# A nanobody against PTS sugar transporter subunit IIA

A histidine on a β-strand marks this site on the PTS sugar transporter subunit IIA of Calditrichota. Around it, loops and helices present a mixture of aliphatic side chains, serines and positive charges.

The target sequence is: MRLTDVLKKELVDISLKGTTRDNCIKELISKLKSAEGIKNSNSIFDAVLEREKIMTTGVGNGIAIPHCKHTDSPKFSVCLGINSDGVDFQSIDKKPVNIIFLLVGPENNPGLHIKLLSRISRLMSNEELRGQLLACKSAEEAFNFIQEEENYFFEID

The starting nanobody is: QVQLVESGGGLVQTGDSLRLSCAASGRTFSRLSMGWFRQAPGKERELVAAIFQISGKAYYADFAKGRFTISRDNAKNMLYLRMSSLKPEDTAVYYCAAVETVFFDPDEELIEYWGQGTQVTVSS

Modelled complex:
């Protein structure tokens, strides 16, 4: 399964409005609810925040990967949000976050959870791709950059 | 396809220091986030410390702050945990762990590779 099998153009927001971590996460979960028909988005939000409180997913270099496993998410879904002003995730490098990947999925498939987190991680290790995402003018453009880079990794792996 | 082998455990007295080592093999060492979990008898496995791949920064659980130091040597494919001021409550099996992500997750189900563990026993 590729990241772009679960990340769709309609799940990309290049202009997140939230000024706080929690509001950005809520904004992305609202996007999942609209696009994927998730019924209990509040339980998903609570689970993501509970995971985030244990240990920040603000890993450095302007990136965060808030995530959860939850029974109210029977399928894997990924959202991408970009906030060019930056948001405090209490990141381990103490710098603001501009690129947020939200991953939600079922509790009974941790192997696929790891694979999706690993794919996001590999893409976000590419500084050039991070710069391209921050400069995007549309969700379609951002999705295309991700898809192109993932196709490259899939061919060499 | 990463293999992790811990060493350096043993029996020590309260106040002693000990250094754990983890030898990693595989072609993806530089892409790993790595860390240490521990499991005391009758308890769940808990995160001790981690080094995140993307930033190289270390995270420490509250009980480890100021007493434990995690470090890695990319040239030797080694992860280390220096433990000082050891207490009886530090008695546990210590596991080297790794995952090919930019962060190290406290949820052990989201960890890809595990060592077999090394016993640390701290007598009072």
């Amino acid at each position: 399964m590729r990241l772009t099998d679960v990340l769709k153009k309609e799940l990309v927001d290049i202009s997140l409005k939230g000024t706080t971590r929690d509001n950005c996460i809520k904004e992305l979960i609202s996007k999942l609810k609209s696009a994927e028909g998730i019924k209990n988005s509040n339980s998903i939000f609570d689970a993501v925040l509970e995971r985030e409180k244990i240990m920040t997913t603000g890993v450095g270099n302007g990136i965060a990967i808030p995530h959860c496993k939850h029974t109210d998410s029977p399928k894997f879904s990924v959202c991408l949000g970009i906030n060019s002003d930056g948001v405090d995730f209490q990141s381990i490098d103490k710098k603001p976050v501009n690129i947020i990947f939200l991953l939600v999925g079922p509790e009974n498939n941790p192997g696929l959870h790891i694979k999706l987190l690993s794919r996001i991680s590999r893409l976000m290790s590419n500084e050039e791709l991070r710069g391209q995402l921050l400069a995007c003018k549309s969700a379609e453009e951002a999705f295309n950059f991700i898809q192109e880079e993932e196709n490259y990794f899939f061919e060499i792996d | 396809q990463v293999q992790l082998v811990e060493s350096g455990g043993g029996l020590v007295q309260t106040g002693d220091s000990l250094r754990l080592s983890c030898a990693a093999s595989g072609r993806t060492f530089s892409r790993l986030s790595m860390g240490w979990f521990r499991q005391a008898p009758g308890k769940e496995r808990e995160l001790v410390a981690a080094i995140f791949q993307i930033s190289g920064k270390a995270y420490y659980a509250d009980f480890a702050k100021g007493r434990f130091t995690i470090s890695r040597d990319n040239a030797k494919n080694m992860l280390y945990l220096r433990m000082s001021s050891l207490k009886p409550e530090d008695t546990a099996v210590y596991y080297c762990a790794a995952v090919e992500t930019v962060f190290f997750d406290p949820d052990e189900e989201l960890i890809e590779y595990w060592g077999q563990g090394t016993q640390v026993t701290v007598s009072s």

Numbering runs sequentially along each chain and follows no antibody convention. Every structure and binding effect described here is predicted by computation, and none is measured.

The nanobody's CDR3 loop meets the histidine, target His67, with Phe103 and Asp105, while CDR2 lies against target Met55, Val59 and Ile92. Each design is compared with its parent, the best design so far, and its mutations are carried forward only if it improves on that parent.

## Aspartate 107 to phenylalanine

Mutating aspartate 107 to phenylalanine in CDR3 is predicted to be damaging. The aspartate forms a salt bridge with target Lys69, whereas the ring rests against target Arg51 and Ile54. Binder Tyr59 gains a hydrogen bond to the target backbone, but the new contacts apparently do not repay the loss of the charge pair.

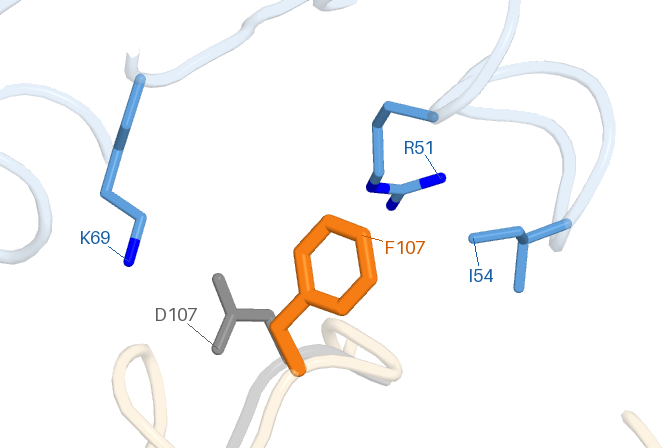
Aspartate 107 to phenylalanine beside target Arg51, Ile54 and Lys69, with the old side chain gray, the new one orange and target residues blue. These views use one predicted model apiece and draw its polar contacts as dashes; only those that persist from model to model count as bonds in the text.

## Valine 102 to glycine

Changing valine 102 to glycine in CDR3 is predicted to be tolerated, without gain. Valine touches target Val59 and Ser121, and its backbone hydrogen-bonds to the serine. Glycine only grazes Ser121. New CDR2 contacts, including a hydrogen bond from the backbone of binder Ile54 to target Asn61, may compensate.

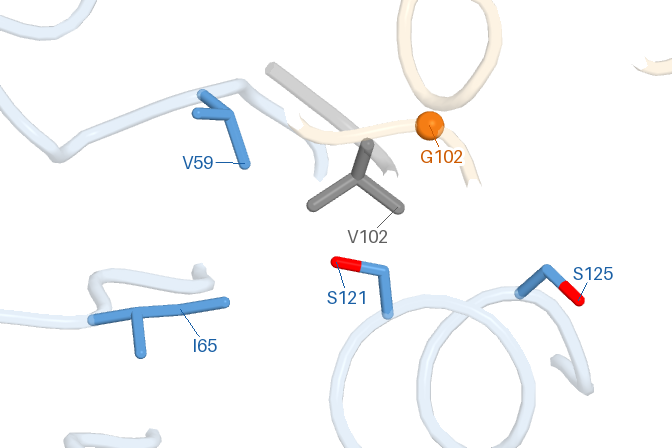
Valine 102 to glycine, with target Val59, Ile65, Ser121 and Ser125.

## Aspartate 107 to serine

A design carrying aspartate 107 to serine is predicted to bind more weakly. Short and neutral, serine hardly reaches target Lys69. Since a small polar residue and a large aromatic one both fall short here, the missing negative charge is the likely common cause.

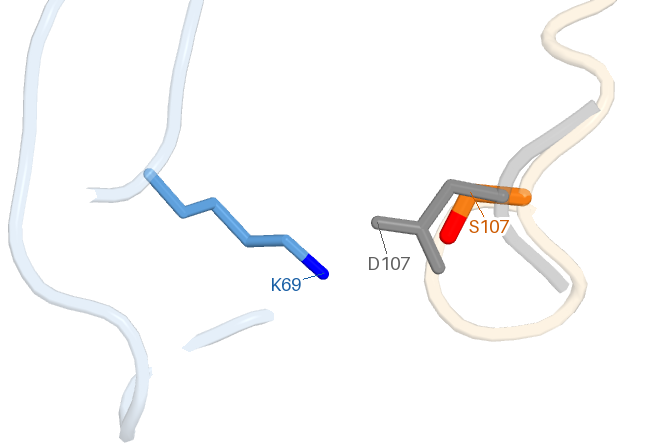
Aspartate 107 to serine, with target Lys69.

## Arginine 31 to tyrosine and glutamate 112 to tyrosine

Together, arginine 31 to tyrosine and glutamate 112 to tyrosine are predicted to be severely damaging. In the parent, Arg31 of CDR1 sits near the like charge of target Arg122, and Glu112 of CDR3 leans on target Ile114. The mutant cannot be placed reliably on the target, so contacts do not explain the loss or assign it to either mutation.

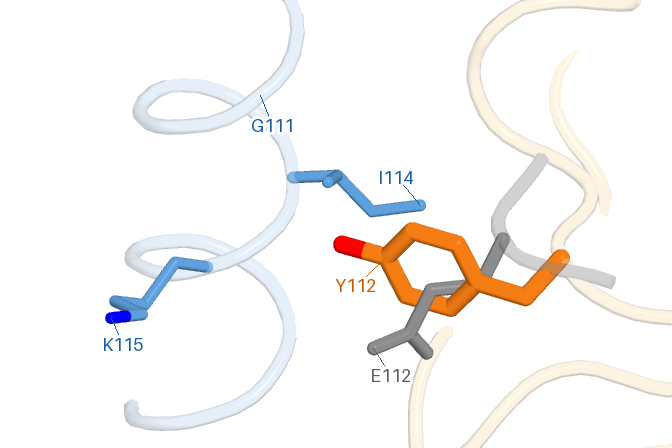
Glutamate 112 to tyrosine, with target Gly111, Ile114 and Lys115.

## Threonine 101 to alanine

Predicted binding is essentially unchanged by threonine 101 to alanine. This CDR3 threonine lies against Leu117 and Ser118 on a target helix, while alanine only brushes target Ser118 and Ser121. The threonine's packing therefore seems to contribute little.

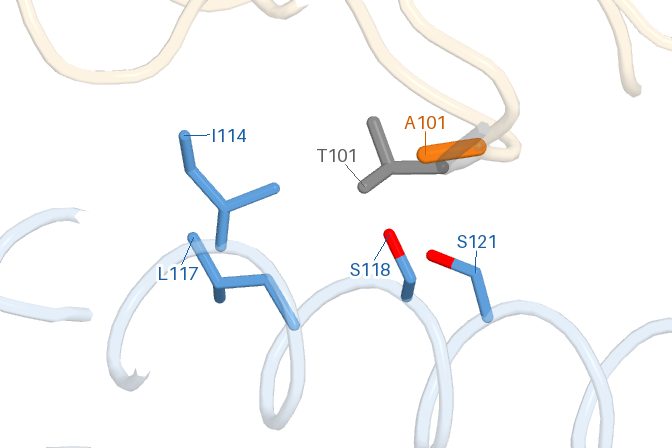
Threonine 101 to alanine, with target Ile114, Leu117, Ser118 and Ser121.

## Threonine 101 to histidine

The mutation of threonine 101 to histidine is predicted to be tolerated. Histidine keeps the contact with target Ser118 and gives up Leu117, and binder Tyr59 gains a hydrogen bond to the backbone of target Ile54. Neither a smaller nor a larger side chain has helped, and threonine stays.

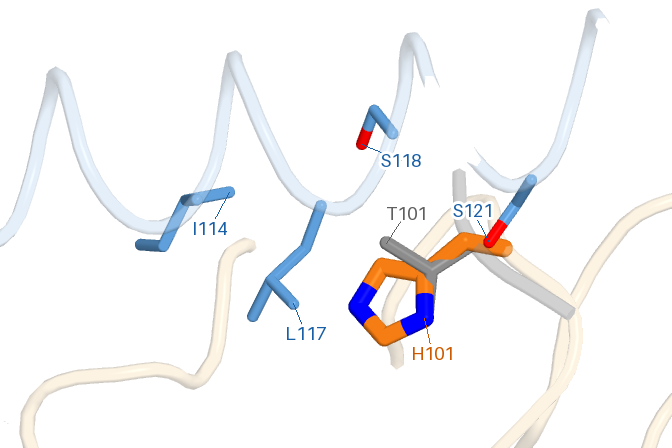
Threonine 101 to histidine, with target Ile114, Leu117, Ser118 and Ser121.

## Serine 55 to glycine

In CDR2, serine 55 to glycine is predicted to be advantageous. Serine touches target Ile92, whereas glycine has no lasting contact, and binder Ile54 eases away from target Val59. The gains appear in CDR3: Phe103 reaches target Thr57, and Phe104 meets target Met55 while its backbone hydrogen-bonds to target Arg51. Removing the serine side chain may let the loops settle differently. This design becomes the parent.

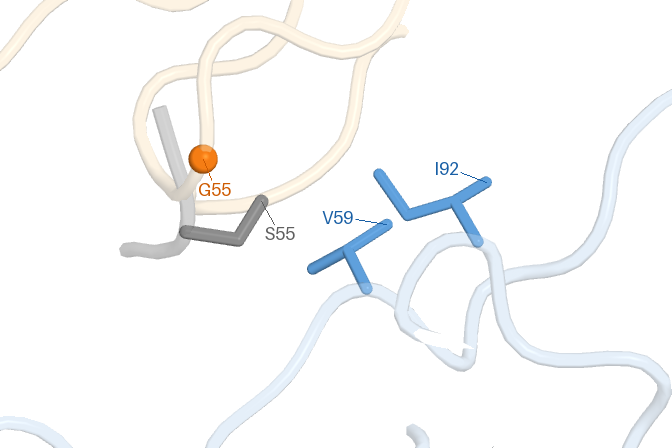
Serine 55 to glycine, with target Val59 and Ile92.

## Glycine 55 to alanine

With glycine 55 to alanine, the nanobody is predicted to bind about as well as its parent. Neither residue engages the target steadily, though binder Phe104 loses touch with target Met55. Glycine is retained, but the result suggests that the earlier gain owes more to shedding the hydroxyl than to glycine's flexibility.

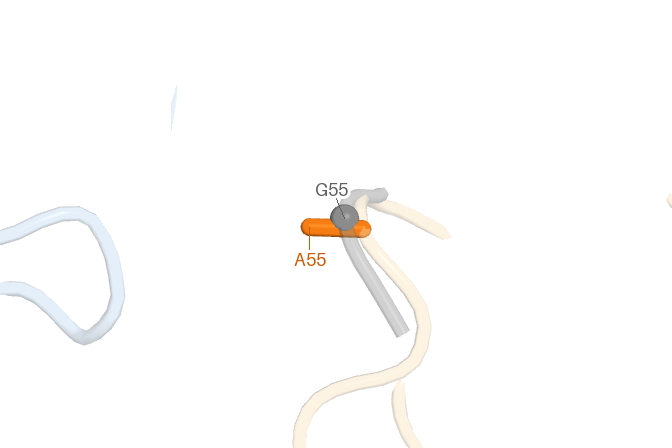
Glycine 55 to alanine, with no target residue near enough to draw.

## Phenylalanine 103 to leucine

Mutating phenylalanine 103 to leucine is predicted to be neutral. The ring spans target Thr57, Val59, Ile65, His67 and Leu117. Leucine keeps only Thr57 and Val59, and binder Phe104 loses its contacts with target Arg51 and Met55. The contacts do not explain why this costs so little, but an aromatic ring appears dispensable.

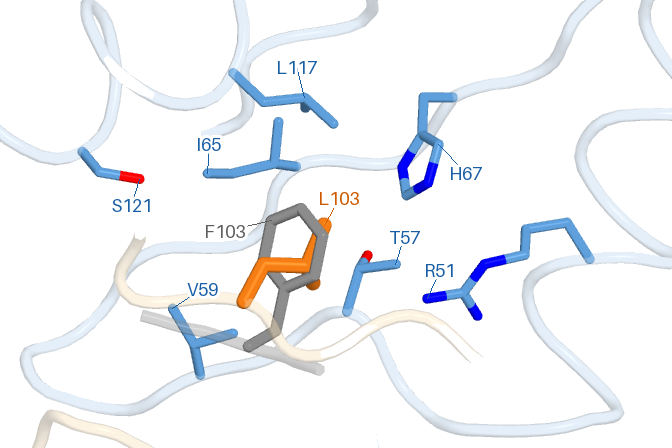
Phenylalanine 103 to leucine, with target residues including Thr57, Val59, Ile65 and His67.

## Phenylalanine 103 to tyrosine

The change of phenylalanine 103 to tyrosine is predicted to weaken binding. Tyrosine keeps the ring's partners except target Thr57. Binder Phe104 loses the same contacts as with leucine, so that loss alone is an unlikely cause. More plausibly, the rigid ring holds its added hydroxyl where the largely nonpolar surroundings accommodate it poorly.

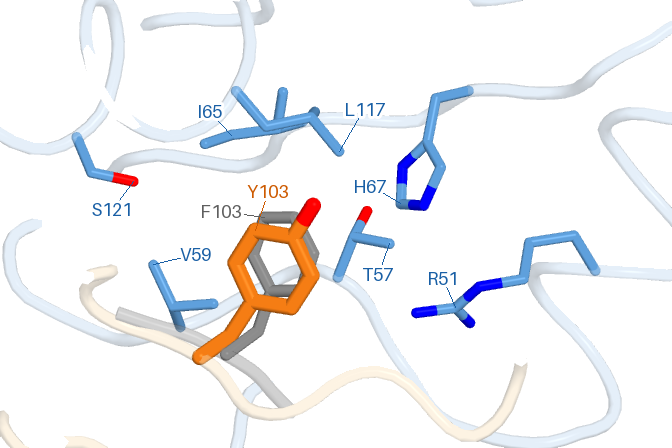
Phenylalanine 103 to tyrosine, with target residues including Val59, Ile65, His67 and Leu117.

## Isoleucine 54 to leucine and valine 102 to alanine

A nanobody combining isoleucine 54 to leucine with valine 102 to alanine is predicted to bind more tightly. Leucine, like isoleucine, only skims target Val59 and Asn61. Alanine preserves the contact with target Val59 and the backbone hydrogen bond to Ser121.

Elsewhere, binder Lys57 forms a main-chain hydrogen bond with the backbone of target Ile92, and binder Ala50 and Glu109 reach target Met55 and Pro110, respectively. These gains may outweigh some packing lost by binder Phe103 and Phe104. The comparison does not separate the mutations, and both pass into the new parent.

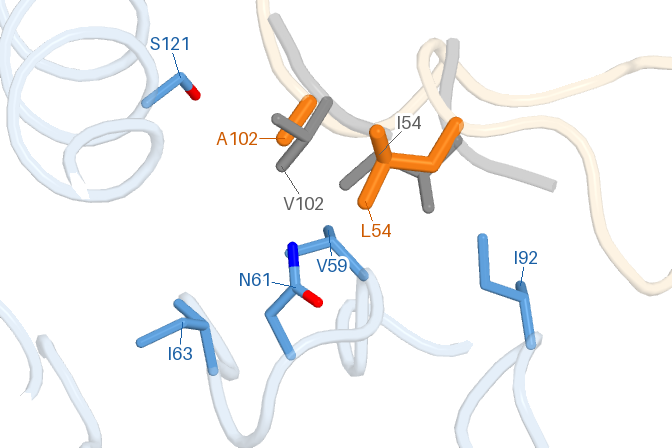
Isoleucine 54 to leucine and valine 102 to alanine, with target Val59, Asn61, Ile63, Ile92 and Ser121.

## Serine 30 to glycine and phenylalanine 52 to tryptophan

Pairing serine 30 to glycine with phenylalanine 52 to tryptophan is predicted to be damaging. Position 30 in CDR1 makes no stable contact in either form. Phe52 in CDR2 fits among target Met55, Thr56, Val59 and Ile92, of which tryptophan retains only Met55 and Ile92. The contacts just gained by binder Ala50, Lys57 and Glu109 also disappear.

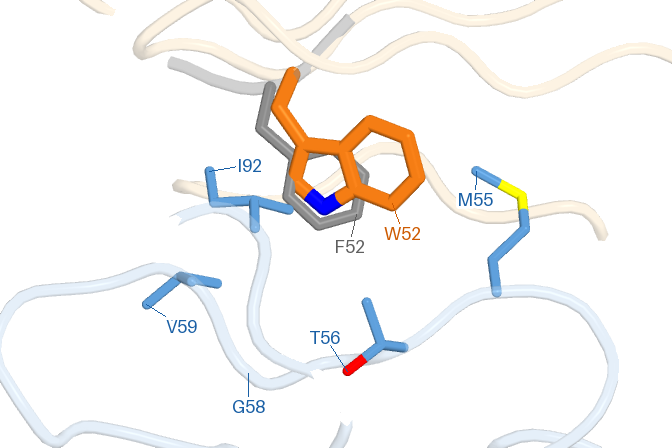
Phenylalanine 52 to tryptophan, with target Met55, Thr56, Gly58, Val59 and Ile92.

## Phenylalanine 52 to tryptophan and phenylalanine 103 to leucine

The design with phenylalanine 52 to tryptophan and phenylalanine 103 to leucine is predicted to bind more weakly. Tryptophan again loses target Thr56 and Val59, while leucine trades target Ile65 for Thr57. Because leucine is tolerated in an earlier parent, suspicion falls on the tryptophan.

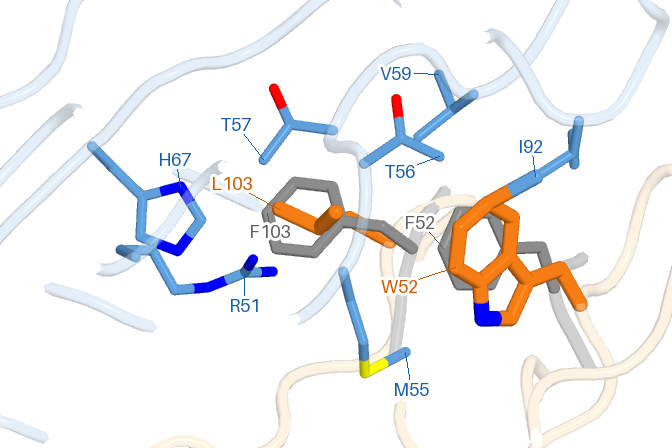
Phenylalanine 52 to tryptophan and phenylalanine 103 to leucine, with target residues including Met55, Val59, His67 and Ile92.

## Phenylalanine 52 to tryptophan

On its own, phenylalanine 52 to tryptophan is predicted to be damaging. The indole touches target Met55, Val59 and Ile92 but misses Thr56. Binder Ala50 parts from target Met55, and binder Lys57 loses its backbone hydrogen bond. The larger ring probably keeps CDR2 from seating closely, which could also account for both preceding results.

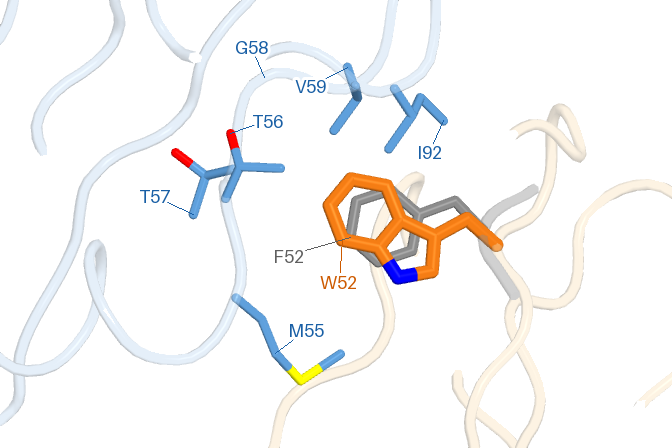
Phenylalanine 52 to tryptophan, with target Met55 through Val59 and Ile92.

## Phenylalanine 103 to methionine

Changing phenylalanine 103 to methionine is predicted to be advantageous. Methionine keeps target Val59, Ile65 and His67 and exchanges Leu117 for Thr57, while binder Leu54 settles against target Gly60. A flexible, unbranched thioether may follow this surface better than a rigid ring or branched leucine does. Met103 is carried forward.

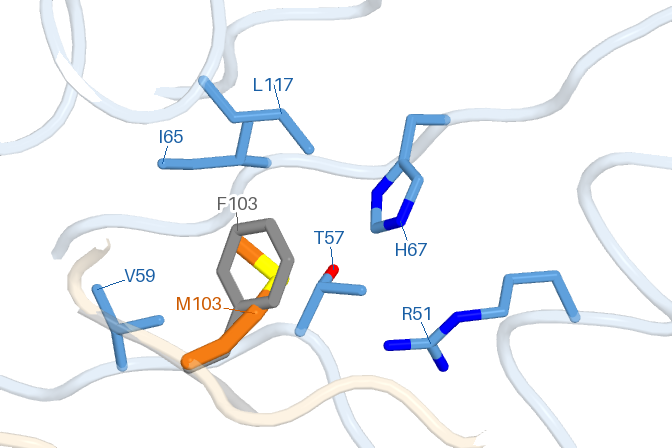
Phenylalanine 103 to methionine, with target Arg51, Thr57, Val59, Ile65, His67 and Leu117.

## Leucine 54 to isoleucine

Returning the binder's leucine 54 to isoleucine is predicted to weaken binding. Close contact with target Gly60 gives way to glancing ones. Binder Lys57 loses its backbone bond to target Ile92, and binder Glu109 leaves target Pro110. The side chains are isomers, so the position of the branch seems to matter, and leucine probably contributes to the earlier paired gain.

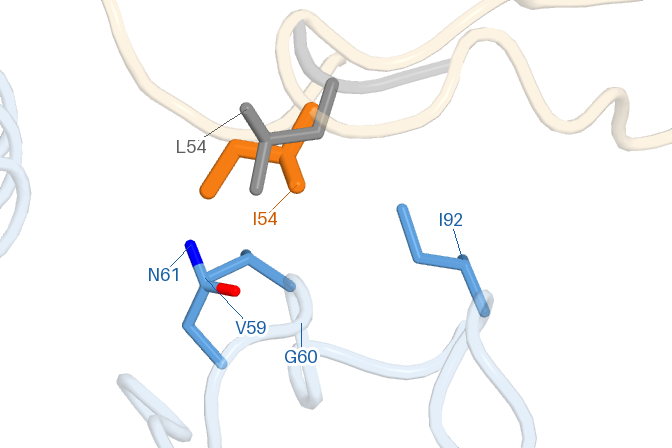
Leucine 54 to isoleucine, with target Val59, Gly60, Asn61 and Ile92.

## Arginine 31 to glutamate and methionine 103 to arginine

Arginine 31 to glutamate and methionine 103 to arginine are jointly predicted to be tolerated, leaving the parent in place. Glutamate removes the like charge near target Arg122 but finds no regular partner. Arg103 abandons methionine's patch for target Leu117 and Ser121 and hydrogen-bonds to Ser118, which loses its bond to binder Glu100. Both mutations may be neutral, or one may offset the other.

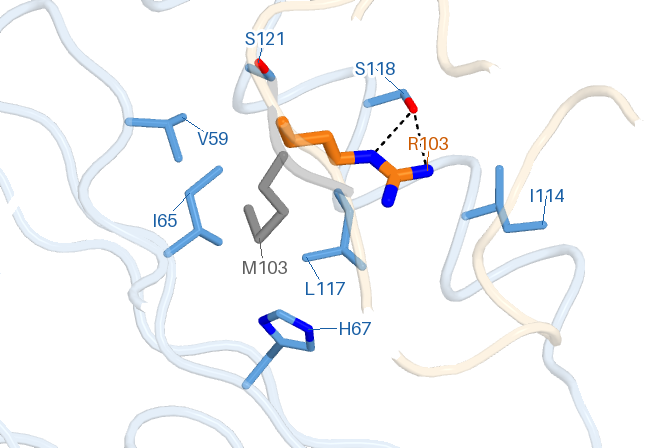
Methionine 103 to arginine, with target residues including His67, Leu117, Ser118 and Ser121.

## Threonine 101 to valine and proline 106 to tryptophan

Combining threonine 101 to valine with proline 106 to tryptophan gives a design predicted to bind far more weakly. Valine keeps threonine's partners and adds target Ile114. Pro106 in CDR3 nestles against target Arg51, Ile54 and Met55, whereas tryptophan holds only the isoleucine. In CDR2, Phe52 loses target Thr56 and Val59, and Lys57 loses its backbone bond. Given the tolerance of position 101, replacing the compact, rigid proline is the likelier cause, although no design isolates it.

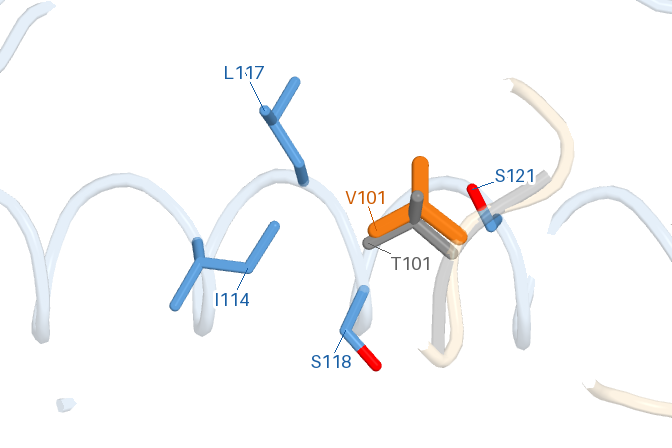
Threonine 101 to valine, with target Ile114, Leu117, Ser118 and Ser121.

## The resulting nanobody

The best design carries isoleucine 54 to leucine, serine 55 to glycine, valine 102 to alanine and phenylalanine 103 to methionine. It is predicted to bind far more tightly than the starting nanobody, and its interface is modelled with confidence.

Its sequence is: QVQLVESGGGLVQTGDSLRLSCAASGRTFSRLSMGWFRQAPGKERELVAAIFQLGGKAYYADFAKGRFTISRDNAKNMLYLRMSSLKPEDTAVYYCAAVETAMFDPDEELIEYWGQGTQVTVSS

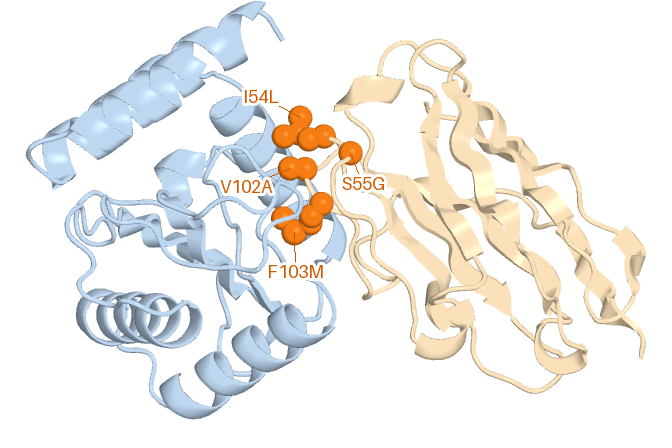
The final complex, with the target pale blue, the binder pale orange and side chains that differ from the start as orange spheres.

## What the target asks of a binder

Beside target His67, the predictions favor a flexible nonpolar side chain, methionine, at binder position 103. Facing target Lys69, they favor a negative charge at 107. The modelled interface also relies on binder Asp105, which pairs with target Arg51 and hydrogen-bonds to His67, and on binder Glu109 and Leu110, though none of these is tested by mutation.

Against the target's loops, the predictions favor a closely seated CDR2, with phenylalanine at 52, leucine at 54 and glycine or alanine at 55. In CDR3, alanine suffices at 102, position 101 accepts varied sizes, and proline is best kept at 106.

They disfavor tryptophan at 52, isoleucine at 54, tyrosine at 103 and loss of the charge at 107. The largest predicted penalties come from paired mutations: tyrosines at 31 and 112, and valine at 101 with tryptophan at 106.